Researcher: The surface our binder covers is an exposed β-sheet face, with its neighbouring loops and part of a proline-rich tail, on the bacterial small ribosomal subunit protein bS6.

The target sequence is: MRDYELVLLVSPDVGDEGFPATVERVSKFIQDRGGEIKNVDQWGRRRLAYQIRRFNEGFYAVTHFSLEPNEVRSLEGNLDLAEDILRHLVVRHEEVPPPPPRRERAPASAQADAPSGKE

The starting nanobody, numbered sequentially along its chain, is: QVQLVESGGGLVQAGGSLRLSCAASGFTFIPYEMAWYRQAPGKEREWVAAIRTSSGSTRYADSVKGRFTISRDNAKNTVYLQMNSLKPEDTAVYYCNVVAVDPLLRRYYYWGQGTQVTVSA

Predicted starting complex, target first:
Amino acid sequence: MRDYELVLLVSPDVGDEGFPATVERVSKFIQDRGGEIKNVDQWGRRRLAYQIRRFNEGFYAVTHFSLEPNEVRSLEGNLDLAEDILRHLVVRHEEVPPPPPRRERAPASAQADAPSGKE
Amino acid sequence: QVQLVESGGGLVQAGGSLRLSCAASGFTFIPYEMAWYRQAPGKEREWVAAIRTSSGSTRYADSVKGRFTISRDNAKNTVYLQMNSLKPEDTAVYYCNVVAVDPLLRRYYYWGQGTQVTVSA
């Protein structure tokens, strides 16, 4: 068991009533695989900083959960197949945040810390 | 342009208190987490405390648990660090850090310029 955070960007097409249902479905998937939901933070509808696909907005949620590390791939696979989830990010919920990239070149602009998932 | 402005540093005797503030503005991405780091001379920058901007969940480095409290203003992107029972080893430049997410859920880190905290014995 390890603690993780899941950030979801959910399609605006689900609507205000559909968003909580999508979050709950994902929470149930985690629980069905032996995980525990520790906190769910539904940010709600937000304007996107730039368009993704054809959408200028979406619903954001952040879930703090525990799960066996070998089940995280199953979770990510489930999220990849979901039509109502535009993007997802799973990161470890660490007591000590990972140090940011050592960049002084990045202005107030982004020192992107790309999600792990591919090489 | 994103701006992070720290304030509240200064010189204080051991056992004293200071309250740091970090005013954040100009984000086009969504702030996800705000944090404080510190760096003493000749040492690596270390994490001190963090708060998630939506839920208010907090985390602390072991060296400051029970003495420091991170909080944020509900109405804006301002984070505070209440530092109590200060020790000389808390002497450092304190940096505000914000992590924001873009629509592809990539994380971006933003830093302030720092505020000096000096704790005299």

Modeller: All structures and effects on binding here are informed guesses from computation, not measurements. Each mutation is made in the binder and compared with the best design so far.

Researcher: Asp102, in CDR3, hydrogen-bonds to and rests against target Tyr50. What does Asp102Leu do to affinity?

Modeller: It is predicted to reduce it. The binder no longer has a reliable placement. Leucine cannot hydrogen-bond through its side chain, so that polar link probably matters.

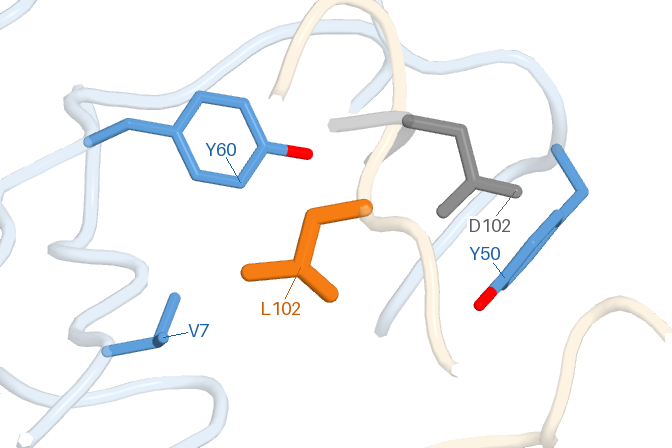
Asp102Leu near target Val7, Tyr50 and Tyr60, with the old side chain gray, the new one orange and target residues blue. The close-ups each come from a single predicted structure, whose polar contacts are dashed; the description keeps to bonds found in a majority of the models.

Researcher: Tyr110, in CDR3, lies against Ala108 and Ser109 of the target's tail. How does Tyr110Phe affect complex formation?

Modeller: Complex formation is predicted to be disfavoured, and the docking becomes uncertain. Only a hydroxyl is removed, and the contacts don't explain why it matters.

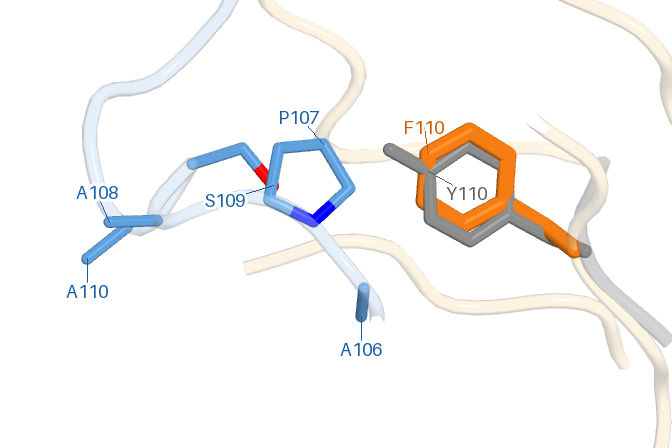
Tyr110Phe beside target Ala108, Ser109 and Ala110.

Researcher: Arg107, in CDR3, touches target Leu89. Arg107Glu would impair recognition: true?

Modeller: True, in the prediction, and no dependable arrangement emerges. Reversing the charge may be unwelcome near the target's acidic tail.

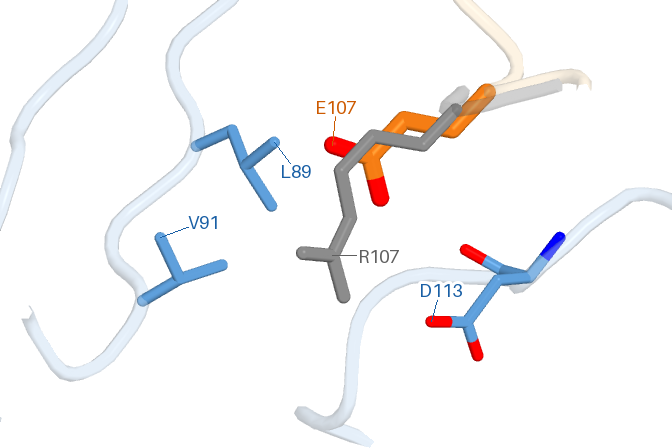
Arg107Glu laid onto the earlier design's pose, with target Leu89, Val91 and Asp113.

Researcher: Arg52, in CDR2, forms a salt bridge with target Glu5. Does Arg52Phe reduce binding?

Modeller: No, predicted binding increases, and we carry it forward. The pose shifts, with Phe52 against target Glu5 and His93. Binder Ser54 reaches target Val62 and binder Arg59 bonds to the target's His93 backbone, while binder Val101 and Tyr110 leave target Trp43 and Ala108, respectively. A flat ring seems to suit this spot better than a charge pair.

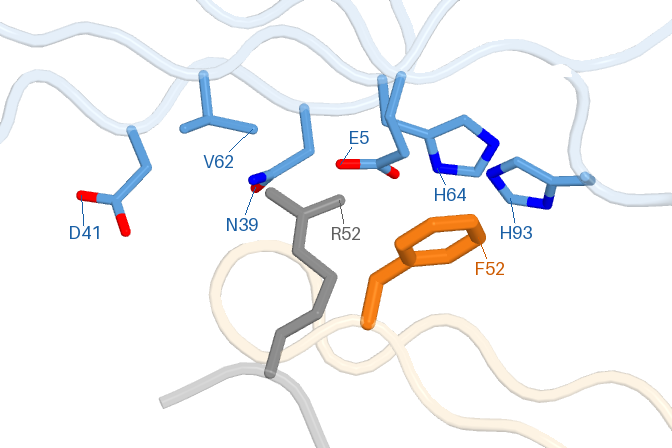
Arg52Phe among target Glu5, Val62, His64 and His93.

Researcher: Tyr32, in CDR1, now rests on target Val91. Can Tyr32Trp be regarded as beneficial?

Modeller: No, it is predicted to be highly detrimental. The complex has no trustworthy pose, perhaps because the larger indole cannot fit against the sheet.

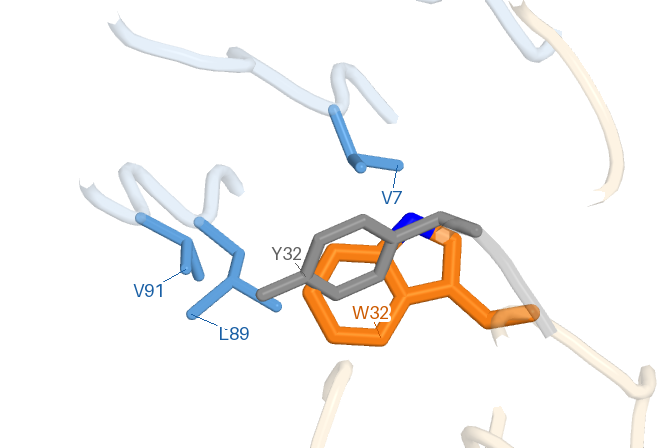
Tyr32Trp with target Val7, Leu89 and Val91.

Researcher: Phe29, in CDR1, covers Ala49 and Tyr50 in a target loop. Would Phe29Arg give a stronger or weaker binder?

Modeller: Much weaker, by prediction, with its position left unresolved. A flexible, charged chain is probably a poor substitute for a ring on that nonpolar patch.

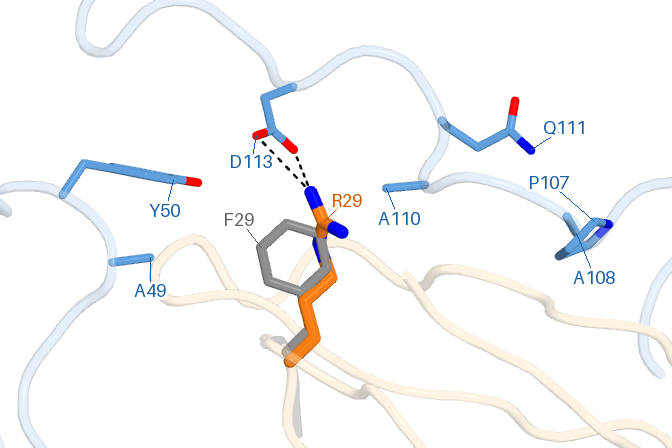
Phe29Arg near target Ala49 and Tyr50.

Researcher: Arg59, in CDR2, touches target His93 and hydrogen-bonds to its backbone. What does Arg59Tyr do to affinity?

Modeller: It sharply reduces predicted affinity, and no convincing complex forms. Tyrosine presumably cannot reproduce arginine's flexible reach to that backbone.

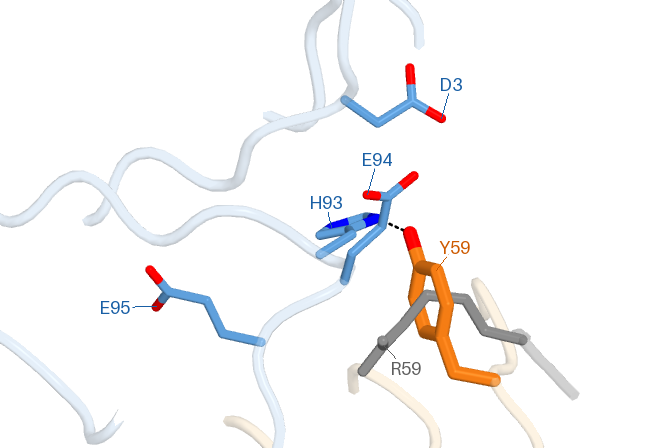
Arg59Tyr alongside target His93, Glu94 and Glu95.

Researcher: Leu105, in CDR3, nestles among target Val7, Arg87, His88 and Leu89. What do you predict for Leu105Trp?

Modeller: Complex formation is predicted to be strongly disfavoured. The binder finds no secure seat, which suggests this hollow takes leucine but little more.

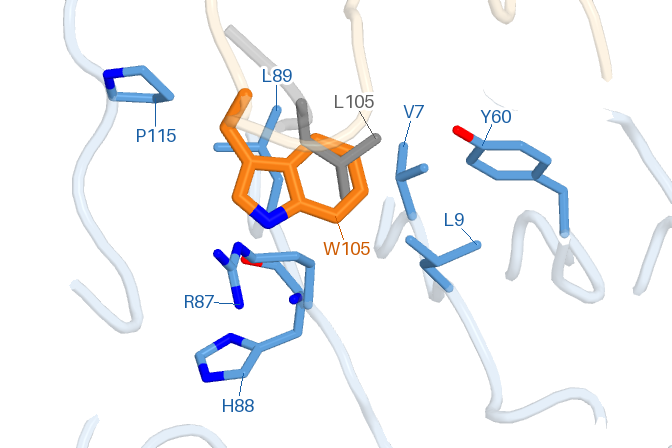
Leu105Trp amid target Val7, Arg87, His88 and Leu89.

Researcher: Arg106, in CDR3, hydrogen-bonds to target Tyr50. Is it true that Arg106Tyr would impair recognition?

Modeller: True, recognition is expected to suffer. Tyr106 lies against target Ala114 and Pro115 instead, and binder Arg107 gains a salt bridge and a backbone hydrogen bond with target Asp113. These tail contacts apparently don't repay the lost bond to Tyr50.

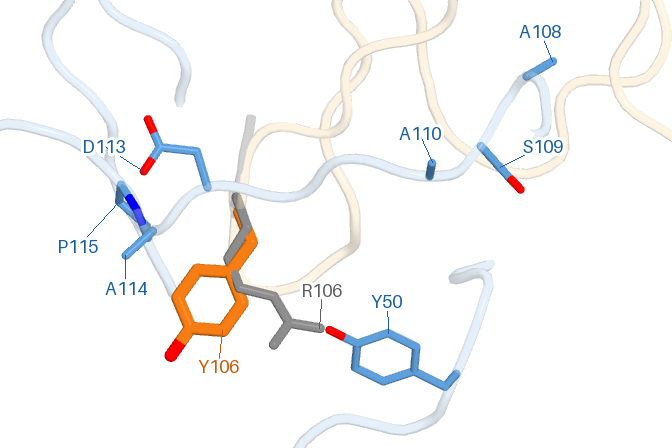
Arg106Tyr with target Tyr50, Asp113, Ala114 and Pro115.

Researcher: Val101, in CDR3, only grazes target Leu89. Does Val101Leu reduce binding?

Modeller: No, modelled binding increases, so it joins Arg52Phe. Leu101 contacts both Val7 and Leu89 on the target, though binder Ser54 loses a hydrogen bond to target Trp43. The longer side chain likely fills a hydrophobic gap.

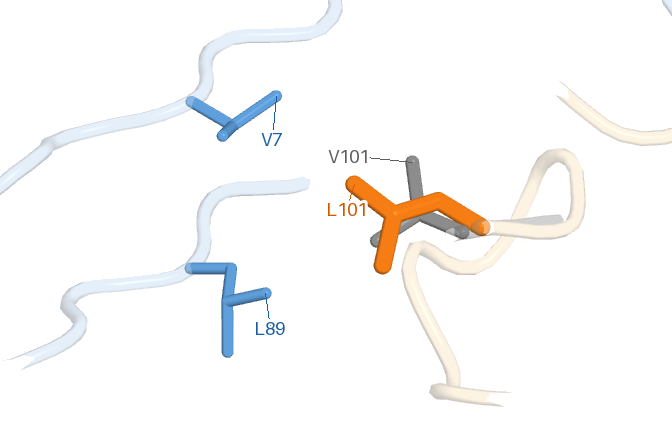
Val101Leu facing target Val7 and Leu89.

Researcher: Ile30, in CDR1, leans on target Trp43 and Tyr60. Is Ile30Pro beneficial for engagement?

Modeller: No, it is predicted to be detrimental. Pro30 keeps Trp43 but loses Tyr60, although binder Ser54 gains contact with target Asp41. Proline is probably too compact to span both rings.

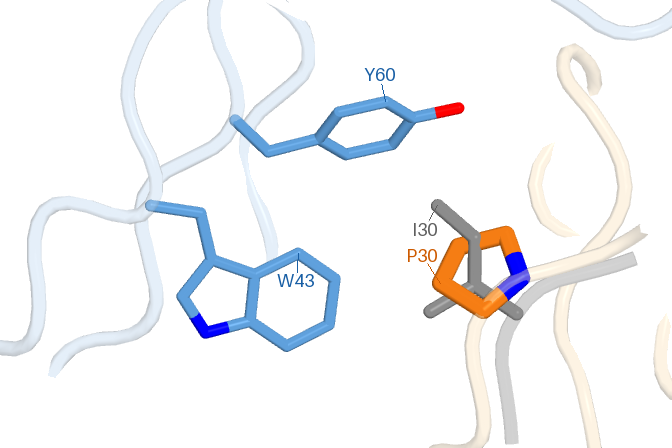
Ile30Pro next to target Trp43 and Tyr60.

Researcher: Binder Tyr32 still sits on target Val91. Would Tyr32Arg make the binder stronger or weaker?

Modeller: Far weaker, the prediction says, with no clear binding arrangement. Burying a charge against the nonpolar sheet is likely costly.

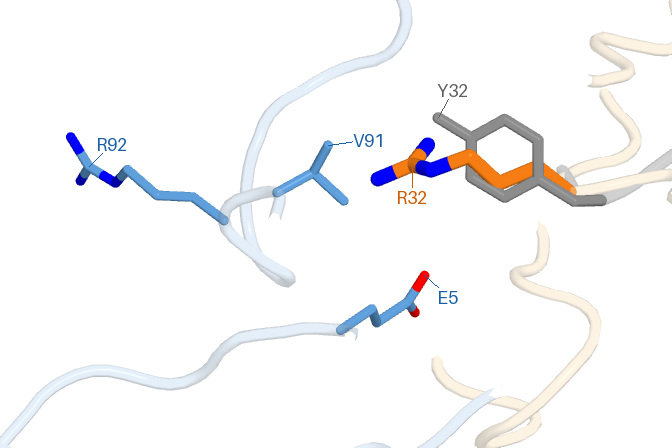
Tyr32Arg near target Glu5, Val91 and Arg92.

Researcher: Binder Phe29 still covers target Ala49 and Tyr50. With Leu101 now present, what does Phe29Arg do to affinity?

Modeller: It reduces predicted affinity. Arg29 makes no lasting contact, and binder Arg106 trades its bond to target Tyr50 for contact with target Pro115. Again, the loop seems to need the ring.

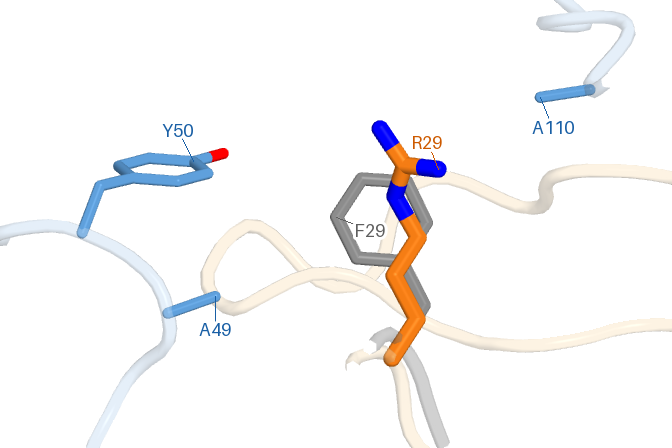
Phe29Arg with target Ala49, Tyr50 and Ala110.

Researcher: Back to binder Tyr32, against target Val91. How does Tyr32Phe affect complex formation?

Modeller: Complex formation is predicted to be favoured, and we keep it. Phe32 touches target Glu5 and Val7 as well as Val91, while binder Pro103 loses target Ile52. Without the hydroxyl, the ring probably settles better onto the sheet. A modest nonpolar ring would also explain why tryptophan and arginine fare badly.

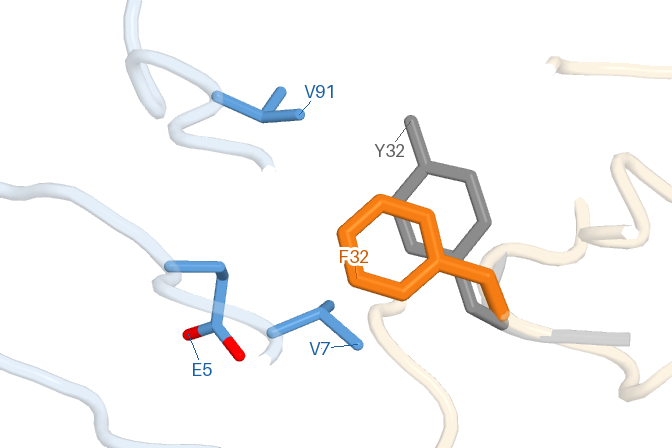
Tyr32Phe against target Glu5, Val7 and Val91.

Researcher: Binder Tyr110 now just brushes target Glu104. Tyr110Asp would impair recognition: true?

Modeller: True, and severely so in the prediction. Asp110 holds no consistent contact, binder Phe29 leaves target Ala49 and Tyr50, and framework Arg45 leaves target Pro100. Since phenylalanine also does worse here, the whole tyrosine may help support CDR3, though its own contacts say little.

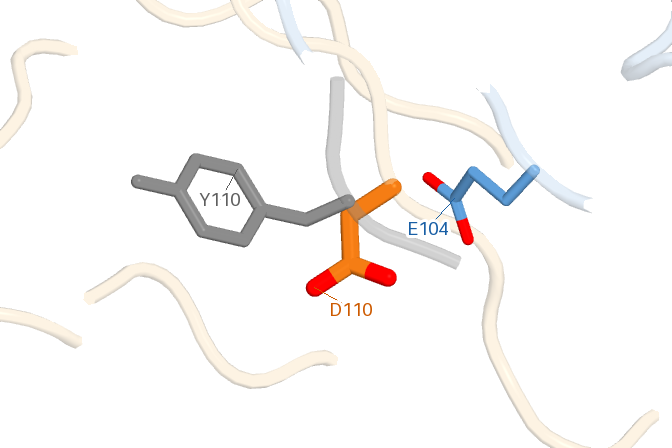
Tyr110Asp near target Glu104.

Researcher: Tyr109, in CDR3, lightly touches target Pro98 and Glu104. Does Tyr109Arg reduce binding?

Modeller: Yes, predicted binding falls steeply. Arg109 only skims Pro98, the pose shifts, and binder Phe29 loses target Tyr50. The ring may help position the loop despite its faint contacts.

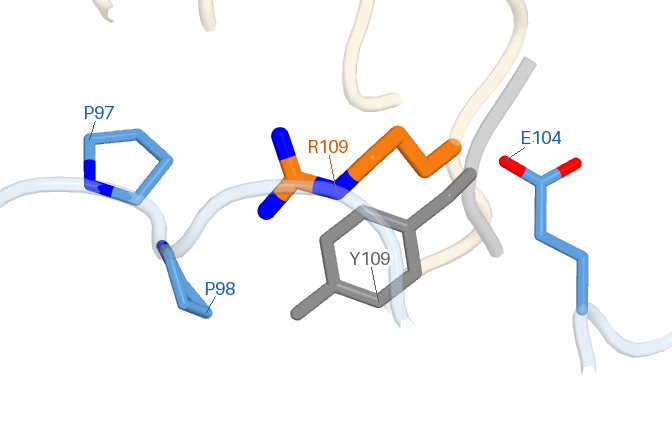
Tyr109Arg with target Pro97, Pro98 and Glu104.

Researcher: Met34, in CDR1, has no persistent contact with the target. Can Met34Asn be regarded as beneficial?

Modeller: Yes, it is predicted to be beneficial, and it stays. Asn34 makes no regular contact either, but binder Ala35 and Tyr109 gain target Pro97, and binder Arg107 gains target Leu89. Framework Tyr37 loses its bond to the target's Pro98 backbone. This position usually points into a nanobody's core, so the effect is presumably indirect.

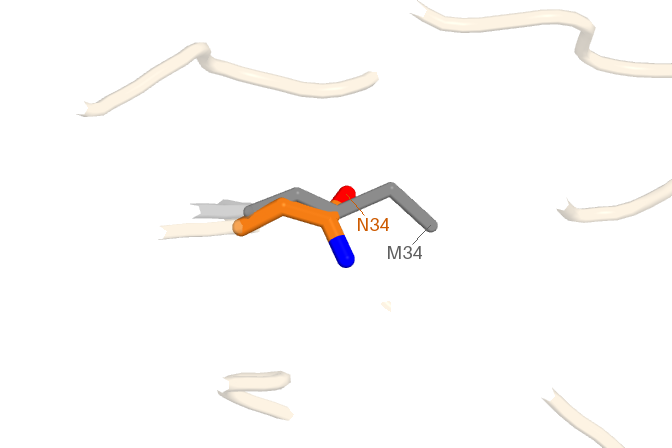
Met34Asn, with no target residue close enough to be drawn.

Researcher: Binder Phe52 lies across target Glu5, Val91 and His93. Would Phe52Lys give a stronger or weaker binder?

Modeller: Weaker, as modelled. Lys52 keeps Glu5 and His93 but loses Val91. Binder Ser57 bonds to target His93, while binder Arg59 swaps its bond to the His93 backbone for contact with target Glu94. Binder Phe32 and Ser55 lose target Glu5 and His64, respectively. As with arginine, a positive charge seems worth less than a ring.

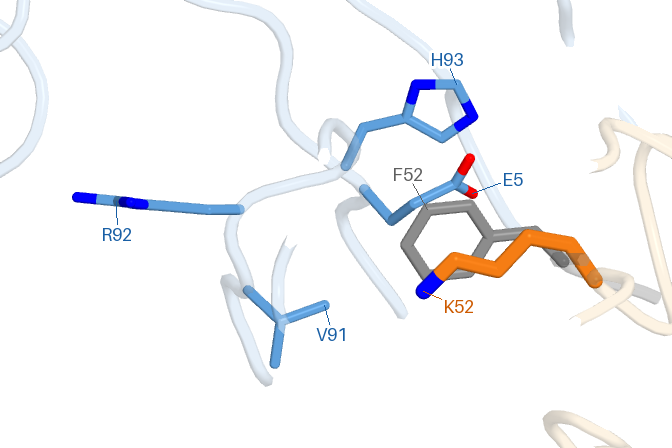
Phe52Lys among target Glu5, Val91 and His93.

Researcher: Ser54, in CDR2, hydrogen-bonds to target Asp41 and touches target Val62. What does Ser54Leu do to affinity?

Modeller: It is expected to reduce it. Leu54 touches target Trp43 and Val62 but cannot make that bond, and binder Ser55 loses target His64. This edge of the sheet probably prefers a small polar residue.

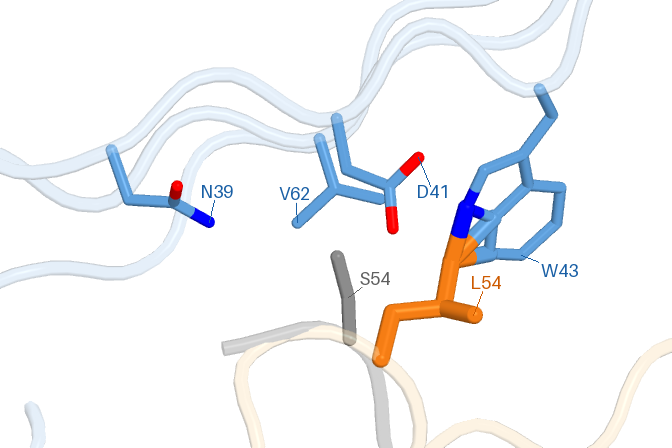
Ser54Leu with target Asp41, Trp43 and Val62.

Researcher: Which design comes out best overall?

Modeller: The one carrying Arg52Phe, Val101Leu, Tyr32Phe and Met34Asn. It is predicted to bind far better than the start, with a confidently modelled interface.

Its sequence is: QVQLVESGGGLVQAGGSLRLSCAASGFTFIPFENAWYRQAPGKEREWVAAIFTSSGSTRYADSVKGRFTISRDNAKNTVYLQMNSLKPEDTAVYYCNVVALDPLLRRYYYWGQGTQVTVSA

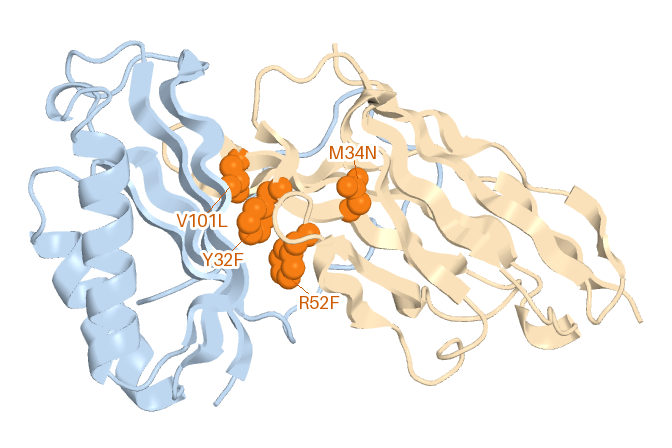
The final complex, with the target pale blue, the binder pale orange and the side chains that differ from the start as orange spheres.

Researcher: So what does this target want from a binder?

Modeller: The predictions favour snug nonpolar side chains over the target's Val7, Leu89 and Val91, supplied by binder Phe32, Phe52, Leu101 and Leu105. Nearby, they favour binder Phe29 on target Ala49 and Tyr50, and binder Ile30 across target Trp43 and Tyr60.

Around that core they favour polar partners: binder Asp102 and Arg106 for target Tyr50, binder Ser54 for target Asp41, and binder Arg59 for the target's backbone at His93 and Glu95. Binder Arg107 pairs with target Glu95, while binder Tyr109, Tyr110 and the framework receive the tail, helped indirectly, it seems, by binder Asn34.

They argue against tryptophan at binder positions 32 and 105, positive charge at 29, 32 and 52, and an acid at 107. They also discourage trading those hydrogen bonds for bulk, or replacing the tyrosines at 109 and 110 just because their contacts look slight.